# Reading an Antibody Interface on GTP Cyclohydrolase

The surface covered here is a helix flanked by loops and strand edges, with greasy patches, exposed backbone and several positively charged arginines. It belongs to GTP cyclohydrolase from Oxalobacteraceae, and the sequence shown may be one domain of it. The binder is an antibody Fv, a heavy-chain and a light-chain variable domain. Structures and binding outcomes alike are computed here, not measured.

Target sequence: MFIISFTYTKSASEIDPLLTAHRQYLQEHFASGSFVMSGRKVPRNGGIILVDAMERADVEAIMQEDPYFIGDVATYEITEFVPSMTAEILSSFQPVKQN

Starting binder: VH: QVQLVETGGGLVQPGGSLRLSCEASEISKHPHTDTWVRQAPGKGLEWVSLIAPYGSIYLSDSLKGRFTVSRDNSKNTMNLEMNSLRAGDTAVYYCARDQGVGFYGMSVWGQGTTVTVSS VL: AIQLTQSPSSLSASVGDRVTITCQATHDSYAERNWYQQKPGKAPKLLIYDLDLLATGVPSRFSGSGFGTTFTFTISSLQPEDIATYFCHQDFDDSQIFGPGTKVEIK

In silico complex, binder last:
């Protein structure tokens, strides 16, 4: 699984025109199942997206569709991780062990 | 639908103390923000404090040292301890909840409890 | 510290009129921007969250918009039940601030 972390580099005035498009982008990838969770950072300077994908290249392509990426209003980082432990509600993301 | 009820309001002398409680009608399944907001007679809304989804406590700078807030999730309650009360603390005190998941903003409000600070 | 102003402080309009209320912040921020309605003797009610999203069950005649330090609230066709005070709001996750309110009345 992957984490996209983005941090704003522009003012709210430059980000706000992109807000509706950014929400639509998130909705499309939630509907497809690629996005599992998203939320705002604390302090409020960006966001985090939890991505279910097989390969980093697929995540990079999805990230580059973001209106905030296209509009150059944020910097982006991608972290890959293996969900070896989960709460029960998220157990479908956990690797299945034989035995 | 969750409902919030405030209790503990009343008449108190300057320098006195009160404890307000906000009780939720059901245990929340999801992390949420609980907020105290007050409104002086004929005035606007004033933020008092909040408890963030994972327990961080934030209080208005003007009230630090006099007010404290806590939450007991096992009892579905949030408490506001008010000390060294002044006439300017006279208000209706509301508790409100931002349910957080996929929606922002304080979508659930209590009916309010009245605090009167009078000599 | 950030303060919010609202314009106008009060207004009177006829049923069916378009009403617009403007909120101005003193500083640019990434705060969530919301609008609340309060009727006399009642608790506030959330109408608009995250700048322009309608809260559940709120009629489509209510809308929000804005950029940066300025955000607006519009009632496209004022109804008798819309008599209330309207508050703008910013939420920083670790603090909040309300505007002073705008009283809306029917002529």
């Amino acid at each position: 699984m992957f984490i996209i972390s983005f941090t704003y580099t522009k003012s709210a005035s430059e980000i706000d025109p992109l807000l509706t498009a950014h929400r639509q982008y998130l909705q499309e990838h939630f509907a497809s199942g690629s996005f599992v969770m998203s939320g705002r950072k604390v302090p409020r300077n960006g966001g985090i997206i939890l991505v279910d994908a097989m390969e980093r290249a697929d995540v990079e392509a999805i990230m580059q569709e973001d209106p905030y990426f296209i509009g150059d209003v944020a910097t982006y980082e991608i972290t890959e991780f293996v969900p070896s432990m989960t709460a029960e509600i998220l157990s479908s993301f956990q690797p299945v062990k034989q035995n | 639908q969750v409902q919030l009820v405030e209790t503990g309001g009343g008449l108190v002398q300057p320098g006195g103390s009160l404890r307000l409680s906000c009780e939720a009608s059901e245990i929340s399944k999801h992390p949420h923000t609980d907020t105290w907001v007050r409104q002086a007679p004929g005035k606007g809304l004033e933020w008092v404090s909040l408890i963030a989804p994972y327990g961080s406590i934030y209080l208005s700078d003007s009230l630090k040292g006099r007010f404290t807030v806590s939450r007991d999730n096992s009892k579905n309650t949030m408490n506001l301890e008010m000390n060294s009360l002044r006439a300017g603390d006279t208000a209706v005190y509301y508790c409100a909840r931002d349910q957080g998941v996929g929606f922002y903003g304080m979508s659930v409000w209590g009916q309010g409890t009245t605090v009167t600070v009078s000599s | 510290a950030i303060q919010l102003t609202q314009s106008p402080s009060s207004l009177s309009a006829s049923v069916g009129d378009r009403v617009t209320i403007t909120c101005q912040a003193t500083h640019d921020s990434y705060a969530e921007r919301n609008w609340y309605q309060q009727k006399p003797g009642k608790a506030p009610k959330l109408l608009i969250y995250d700048l322009d999203l309608l809260a559940t069950g709120v009629p489509s005649r209510f809308s929000g918009s804005g950029f940066g330090t300025t955000f607006t609230f519009t009632i496209s066709s004022l109804q008798p039940e819309d008599i209330a005070t309207y508050f703008c709001h910013q939420d920083f996750d670790d603090s909040q601030i309300f505007g002073p309110g705008t009283k809306v009345e029917i002529k």

Numbering runs sequentially along each chain. On the target, the helical part of the site runs from Ala12 to Phe30, with Tyr8, Lys10, Ser11, Arg40, Val42, Arg44 and Asn45 around it. Each round tests one or more replacements on the best design so far.

## Heavy-chain M106D + light-chain D28E + light-chain L51I

Problem: Residue 106 is in CDR-H3, 28 in CDR-L1 and 51 in CDR-L2. Would one anticipate the triple variant to bind the target less well than the starting design?

Solution: No; one would anticipate better binding, and all three replacements are carried forward. Light-chain Asp28 hydrogen-bonds only to the target's Ala12 backbone. Glu28 keeps that bond and adds others to Ser11 and Ser13, perhaps because its side chain is longer. Ile51 still packs on the target's Leu19 and adds Asp16. Heavy-chain residue 106 has no steady contact before or after. The three arrive together, so none earns the credit alone.

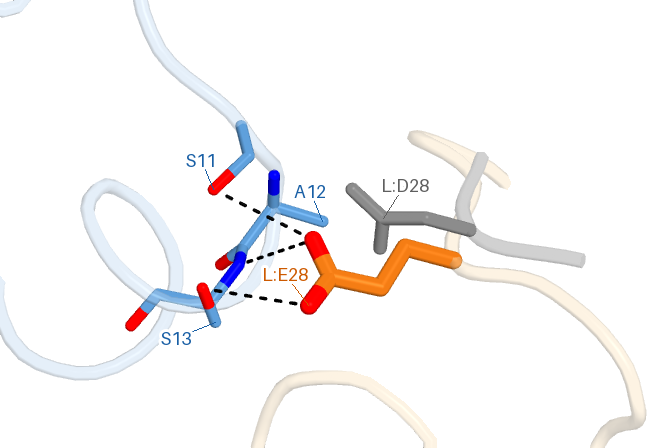
Light-chain D28E near the target's Ser11, Ala12 and Ser13, with the old side chain gray, the new one orange and target residues blue. Here and below, any dashes link polar atoms that lie close in one sampled model; a bond that most other predictions lack is treated as absent in the text.

## Light-chain E28Q + light-chain S29Y

Problem: Both positions are neighbors in CDR-L1. How would you describe the impact of E28Q + S29Y on binding?

Solution: Strongly negative, most likely, so the best design so far stays. Glu28 bonds to the target's Ser11, Ala12 and Ser13, while Ser29 only grazes Ala12. With both replaced, the model finds no trustworthy placement, so new contacts cannot be read. Gln28 lacks the negative charge and Tyr29 is much bulkier; either may contribute.

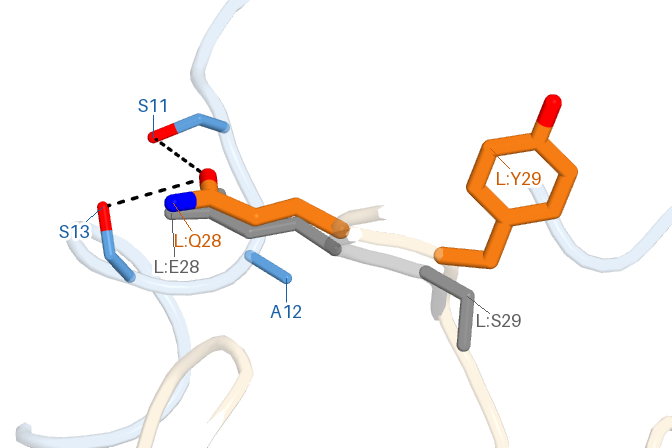
Light-chain E28Q and S29Y beside the target's Ser11, Ala12 and Ser13.

## Light-chain R33K

Problem: Residue 33 is in CDR-L1, and the replacement keeps its positive charge. Might the R33K variant be expected to bind the target more poorly?

Solution: No; it should bind better, and Lys33 is carried forward. The contacts do not explain why. Arg33 forms a salt bridge with the target's Asp16, whereas Lys33 makes only slight contact with it in this model. As the sole replacement, though, it does isolate the predicted gain.

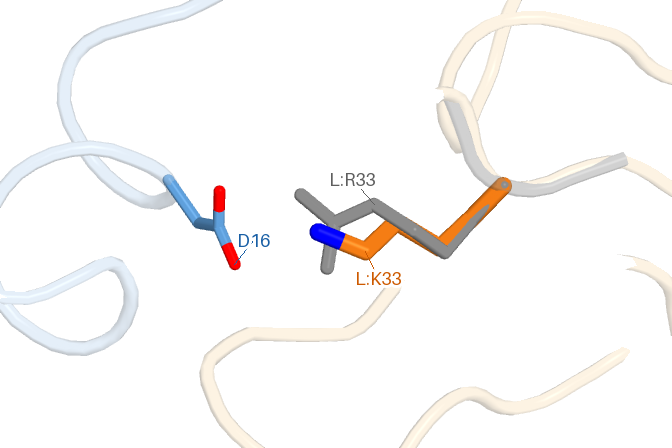
Light-chain R33K and the target's Asp16.

## Heavy-chain F103H + light-chain D50W + light-chain L53F

Problem: One replacement is in CDR-H3 and two are in CDR-L2. Is binding lost with this combination?

Solution: Yes, predicted binding declines sharply, and the set is dropped. Heavy-chain Phe103 packs on the target's Leu26 and Gln27; His103 has no steady contact. Light-chain Asp50 forms a salt bridge with Arg23, which Trp50 replaces with packing on Leu19 and Arg23. Phe53 still packs on Arg23 and adds Thr20. Losing a negative charge beside an arginine is a likely cost, but the three effects cannot be separated.

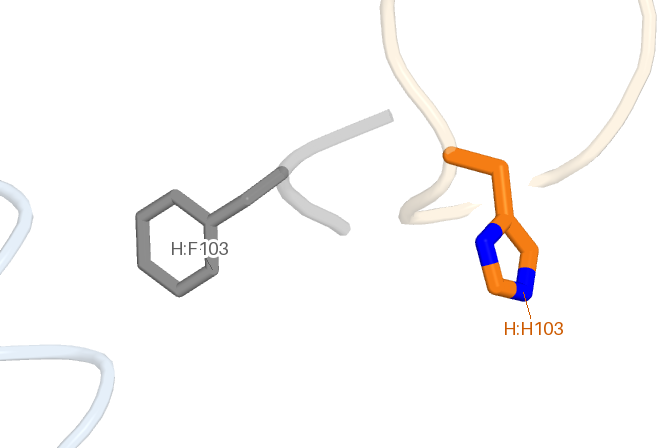
Heavy-chain F103H, with the old binder laid onto the new pose and no target residue close enough to be drawn.

## Heavy-chain Q99W + light-chain K33R + light-chain I51L

Problem: This round puts a tryptophan into CDR-H3 and returns two light-chain positions to their starting residues. Does binding survive the change intact?

Solution: No, it is predicted to weaken, and the best design so far is kept. Arg33 regains its salt bridge with the target's Asp16, yet that does not rescue the variant. Leu51 keeps Leu19 but gives up Ile51's packing on Asp16. Heavy-chain residue 99 has no steady contact either way. The lost packing may matter, though the blame is shared.

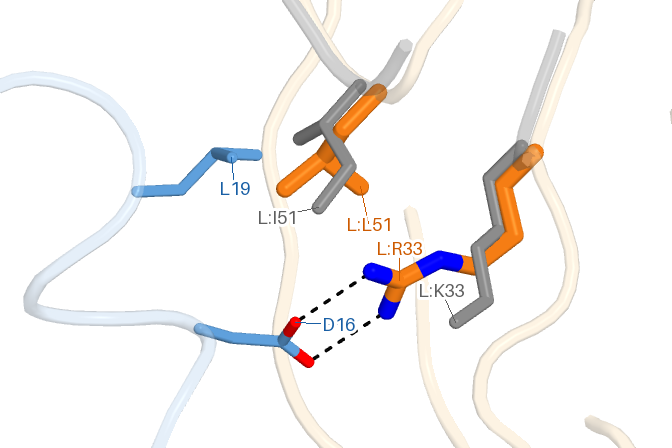
Light-chain I51L and K33R near the target's Asp16 and Leu19.

## Heavy-chain A52R

Problem: Residue 52 is in CDR-H2, and a small side chain gives way to a long, charged one. Would one anticipate the A52R variant to bind the target less well than the best design so far?

Solution: No, comparable binding is anticipated, and the replacement is not carried forward. Ala52 has no steady target contact, and Arg52 manages only a glancing one with Val42. A charged side chain probably gains little from a greasy valine.

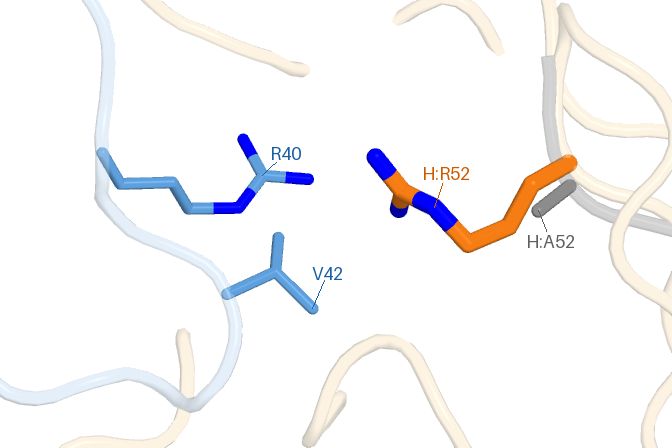
Heavy-chain A52R near the target's Arg40 and Val42.

## Light-chain E32Q + light-chain I51E + light-chain L53Q

Problem: One CDR-L1 and two CDR-L2 residues are exchanged for polar or charged ones. How would you describe the impact on binding?

Solution: Strongly negative, most likely; the best design so far stands. Glu51 gains a salt bridge with the target's Arg23 but loses Ile51's packing on Asp16 and Leu19. Leu53 packs on Arg23, while Gln53 holds nothing steadily. Residue 32 touches Arg44 only lightly before and after. Less greasy packing is a plausible reason, shared among the replacements.

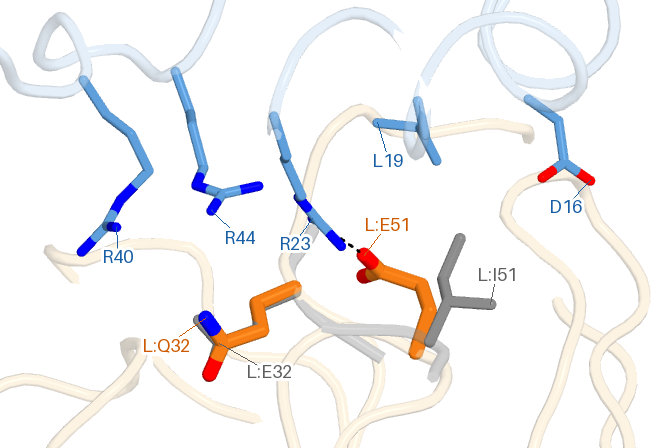
Light-chain I51E and E32Q near the target's Asp16, Leu19, Arg23, Arg40 and Arg44.

## Heavy-chain F103E + light-chain Y30L

Problem: An aromatic residue is removed from CDR-H3 and another from CDR-L1. Might this variant be expected to bind the target more poorly?

Solution: Yes, poorer binding is expected, and neither replacement is kept. Heavy-chain Glu103 loses Phe103's packing on the target's Leu26 and Gln27. Light-chain Tyr30 packs on Tyr8, Ser11, Ala12, Ile15 and Arg44 and hydrogen-bonds to the Lys10 backbone. Leu30 keeps only Tyr8, Ala12 and Arg44, as might follow from a smaller side chain with no hydroxyl.

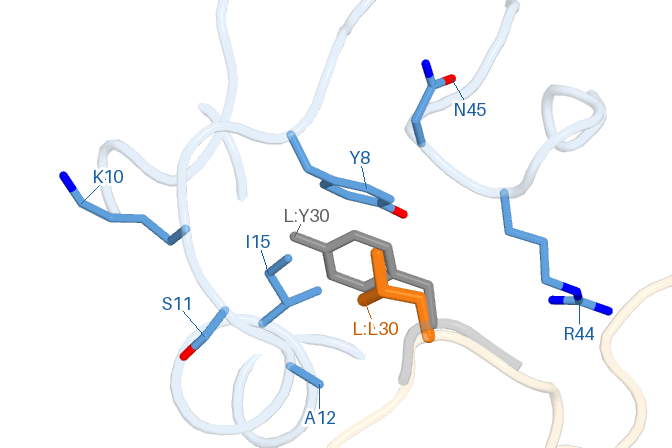
Light-chain Y30L among target residues including Tyr8, Lys10, Ala12, Ile15 and Arg44.

## Light-chain E28P + light-chain Y30F

Problem: Two CDR-L1 residues lose polar groups. Is binding lost with E28P + Y30F?

Solution: Yes, predicted binding declines, and the best design so far is unchanged. Pro28 only brushes the target's Ala12 and Ser13, without Glu28's hydrogen bonds. Phe30 retains all of Tyr30's packing but not the bond to the Lys10 backbone. Lost polar contacts are the likely theme, though the pair cannot be split.

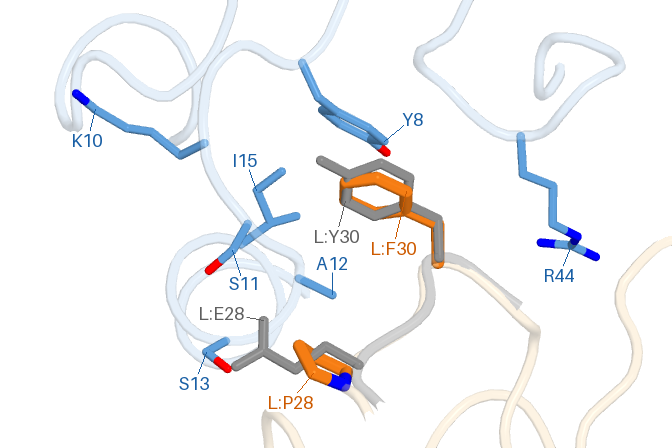
Light-chain Y30F and E28P near the target's Lys10, Ser11, Ala12 and Ser13.

## Light-chain E28D + light-chain Y30F

Problem: Here Phe30 is paired with an acidic residue at position 28. Does binding survive intact?

Solution: No, it is expected to weaken, so this pair is dropped too. Asp28 still hydrogen-bonds to the target's Ser13 and packs on Ala12, but the bonds to Ser11 and the Ala12 backbone are gone. Phe30 again packs well without reaching the Lys10 backbone. Asp28's shorter side chain may limit its reach.

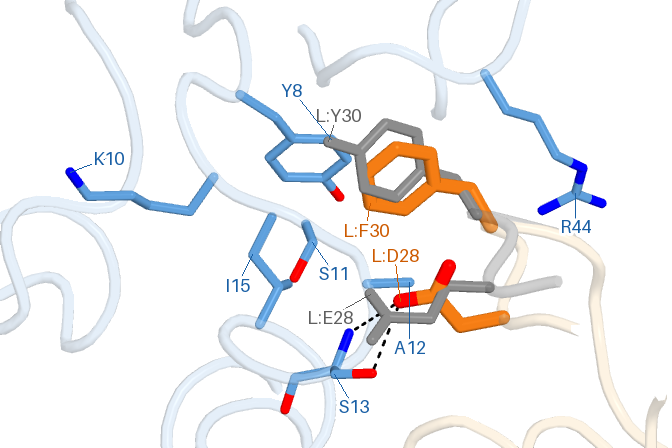
Light-chain Y30F and E28D near the target's Lys10, Ser11, Ala12 and Ser13.

## Light-chain Y30L + light-chain D50R

Problem: Leu30 returns, now with a charge reversal in CDR-L2. Would one anticipate the Y30L + D50R variant to bind the target less well than the best design so far?

Solution: Yes, a steep drop in predicted binding is anticipated, and the design is not adopted. No reliable placement emerges, so the new contacts stay unknown. What is at stake is Tyr30's broad packing and Asp50's salt bridge with the target's Arg23. Arg50 would put positive charge near positive charge, a probable but unisolated problem.

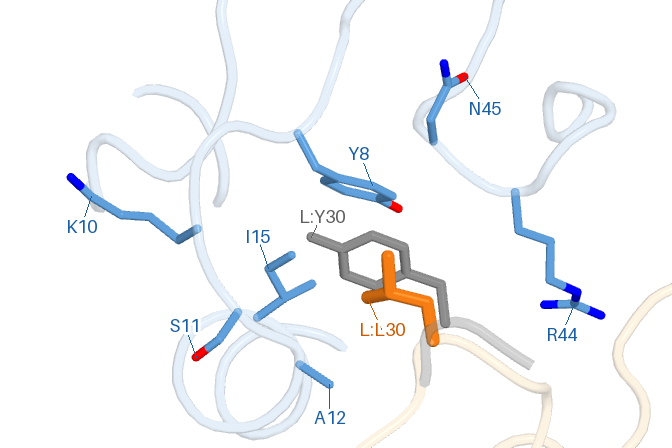
Light-chain Y30L among target residues including Tyr8, Lys10, Ala12, Ile15 and Arg44.

## Light-chain S29V + light-chain L53T

Problem: CDR-L1 gains a greasy residue while CDR-L2 loses one. How would you describe the impact on binding?

Solution: Strongly negative, most likely, and the best design so far remains. Val29 grazes the target's Ala12 much as Ser29 does. Leu53 packs on Arg23, but the smaller, more polar Thr53 has no steady contact. That loss is a reasonable suspect, even though Lys33 gains a salt bridge with Asp16 in this model.

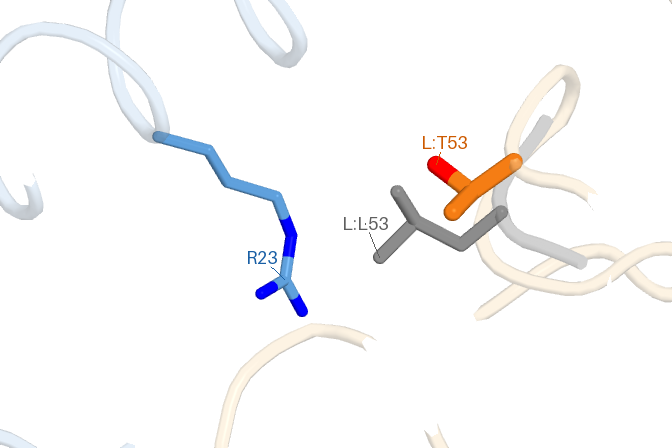
Light-chain L53T and the target's Arg23.

## Light-chain E28H + light-chain E32Q

Problem: Two acidic CDR-L1 residues are replaced. Might this variant be expected to bind the target more poorly?

Solution: Yes, far poorer binding is expected, and neither replacement is kept. The model offers no dependable arrangement to inspect. Glu28's hydrogen bonds to the target's Ser11, Ala12 and Ser13 are at risk, while Glu32 has only light contact with Arg44 to lose. Removing negative charge near a positively charged surface may hurt.

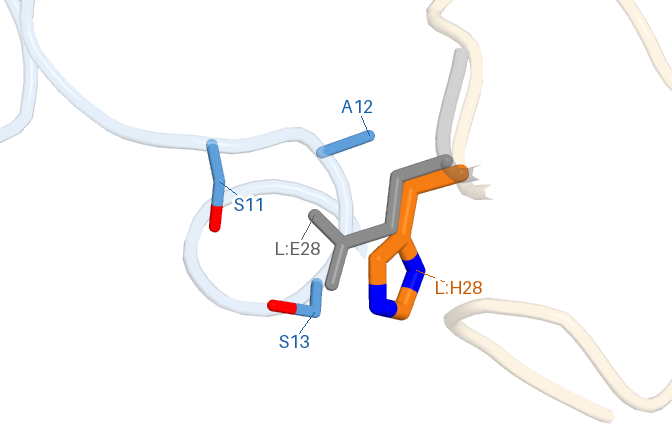
Light-chain E28H near the target's Ser11, Ala12 and Ser13.

## Light-chain S29I + light-chain D50S

Problem: One replacement adds bulk in CDR-L1; the other removes a charge in CDR-L2. Is binding lost with S29I + D50S?

Solution: Yes, predicted binding falls steeply, and the pair is rejected. Again the placement is too uncertain to read. Ser50 has no charge with which to keep Asp50's salt bridge to the target's Arg23, a likely reason, but Ile29 may share the blame.

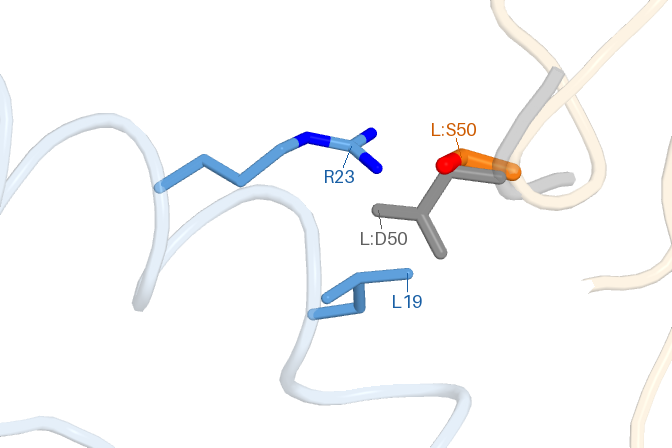
Light-chain D50S near the target's Leu19 and Arg23.

## Light-chain D50K

Problem: This time CDR-L2 residue 50 changes alone, from negative to positive. Does binding survive D50K intact?

Solution: No, it is predicted to weaken greatly, and Asp50 stays. Lys50 keeps the backbone hydrogen bond to the target's Arg23 but loses the salt bridge. New salt bridges elsewhere, from Glu32 to Arg44 and from Lys33 to Asp16, do not compensate. Like charges near each other are the probable cause.

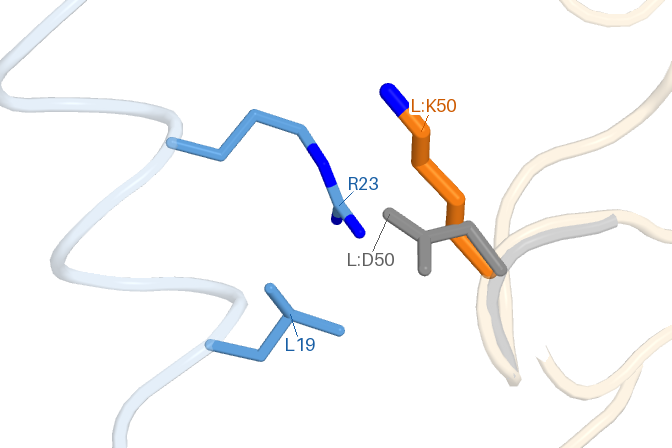
Light-chain D50K near the target's Leu19 and Arg23.

## Heavy-chain G105R + light-chain D94H

Problem: These residues sit in CDR-H3 and CDR-L3. Would one anticipate the double variant to bind the target less well than the best design so far?

Solution: No; one would anticipate better binding, and both replacements are carried forward. Neither position has a steady target contact before or after, so the contacts leave the gain unexplained, and the two cannot be told apart.

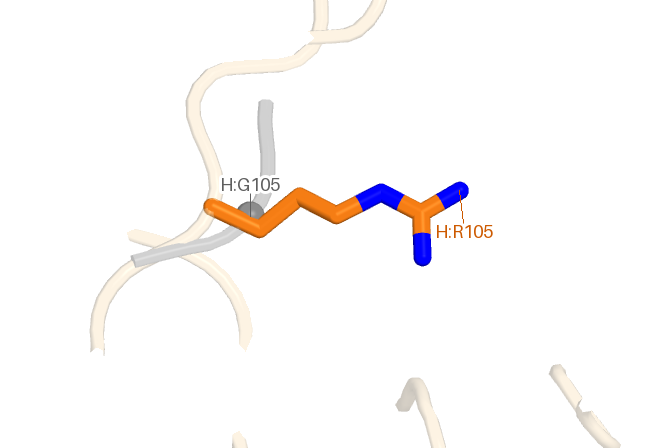
Heavy-chain G105R, with no target residue close enough to be drawn.

## The overall best design

The last variant is the overall best, predicted to bind far better than the start. It carries heavy-chain G105R + M106D and light-chain D28E + R33K + L51I + D94H.

Final binder: VH: QVQLVETGGGLVQPGGSLRLSCEASEISKHPHTDTWVRQAPGKGLEWVSLIAPYGSIYLSDSLKGRFTVSRDNSKNTMNLEMNSLRAGDTAVYYCARDQGVGFYRDSVWGQGTTVTVSS VL: AIQLTQSPSSLSASVGDRVTITCQATHESYAEKNWYQQKPGKAPKLLIYDIDLLATGVPSRFSGSGFGTTFTFTISSLQPEDIATYFCHQDFDHSQIFGPGTKVEIK

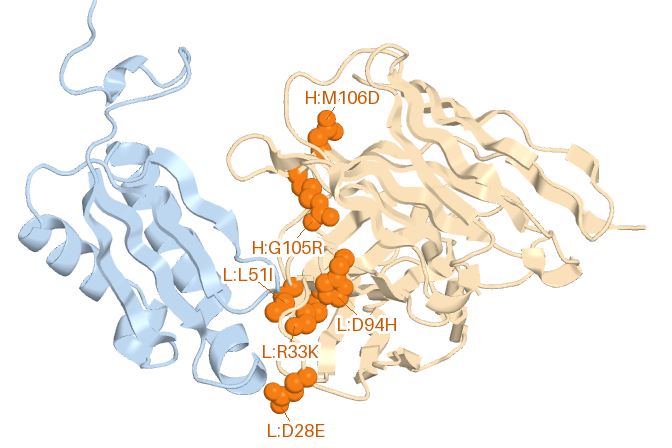
The whole final complex, with the target pale blue, the binder pale orange and the side chains that differ from the start shown as orange spheres.

## What this target wants from a binder

The predictions most firmly favor a negative charge at light-chain 50, near the target's Arg23. Lys50 is predicted to do badly on its own, and Trp, Arg and Ser are predicted to do badly in combinations.

At light-chain 28, they favor Glu, which reaches Ser11, Ala12 and Ser13; Gln, Pro, Asp and His all sit in variants that rank lower in the predictions, always with a partner. Tyr30 looks best kept for both its packing and its hydroxyl, since Leu and Phe appear only in combinations that lose out.

Greasy side chains seem to suit light-chain 51 and 53, with Ile and Leu respectively, and an aromatic Phe seems to suit heavy-chain 103. That evidence also comes from combinations, and Phe53 appears in one that fares poorly, so greasiness alone is no guarantee. Lys33 is favored over Arg33 by a clean comparison, though without a clear reason.

Things to avoid, as far as the models show, are positive charge near Arg23, lost polar contacts around Ser11 to Ser13, and bulkier replacements at light-chain Ser29, which appear only in combinations with a steep predicted loss. Light-chain Asp52 and Asp93 also form modelled salt bridges with target arginines, but no round tests them.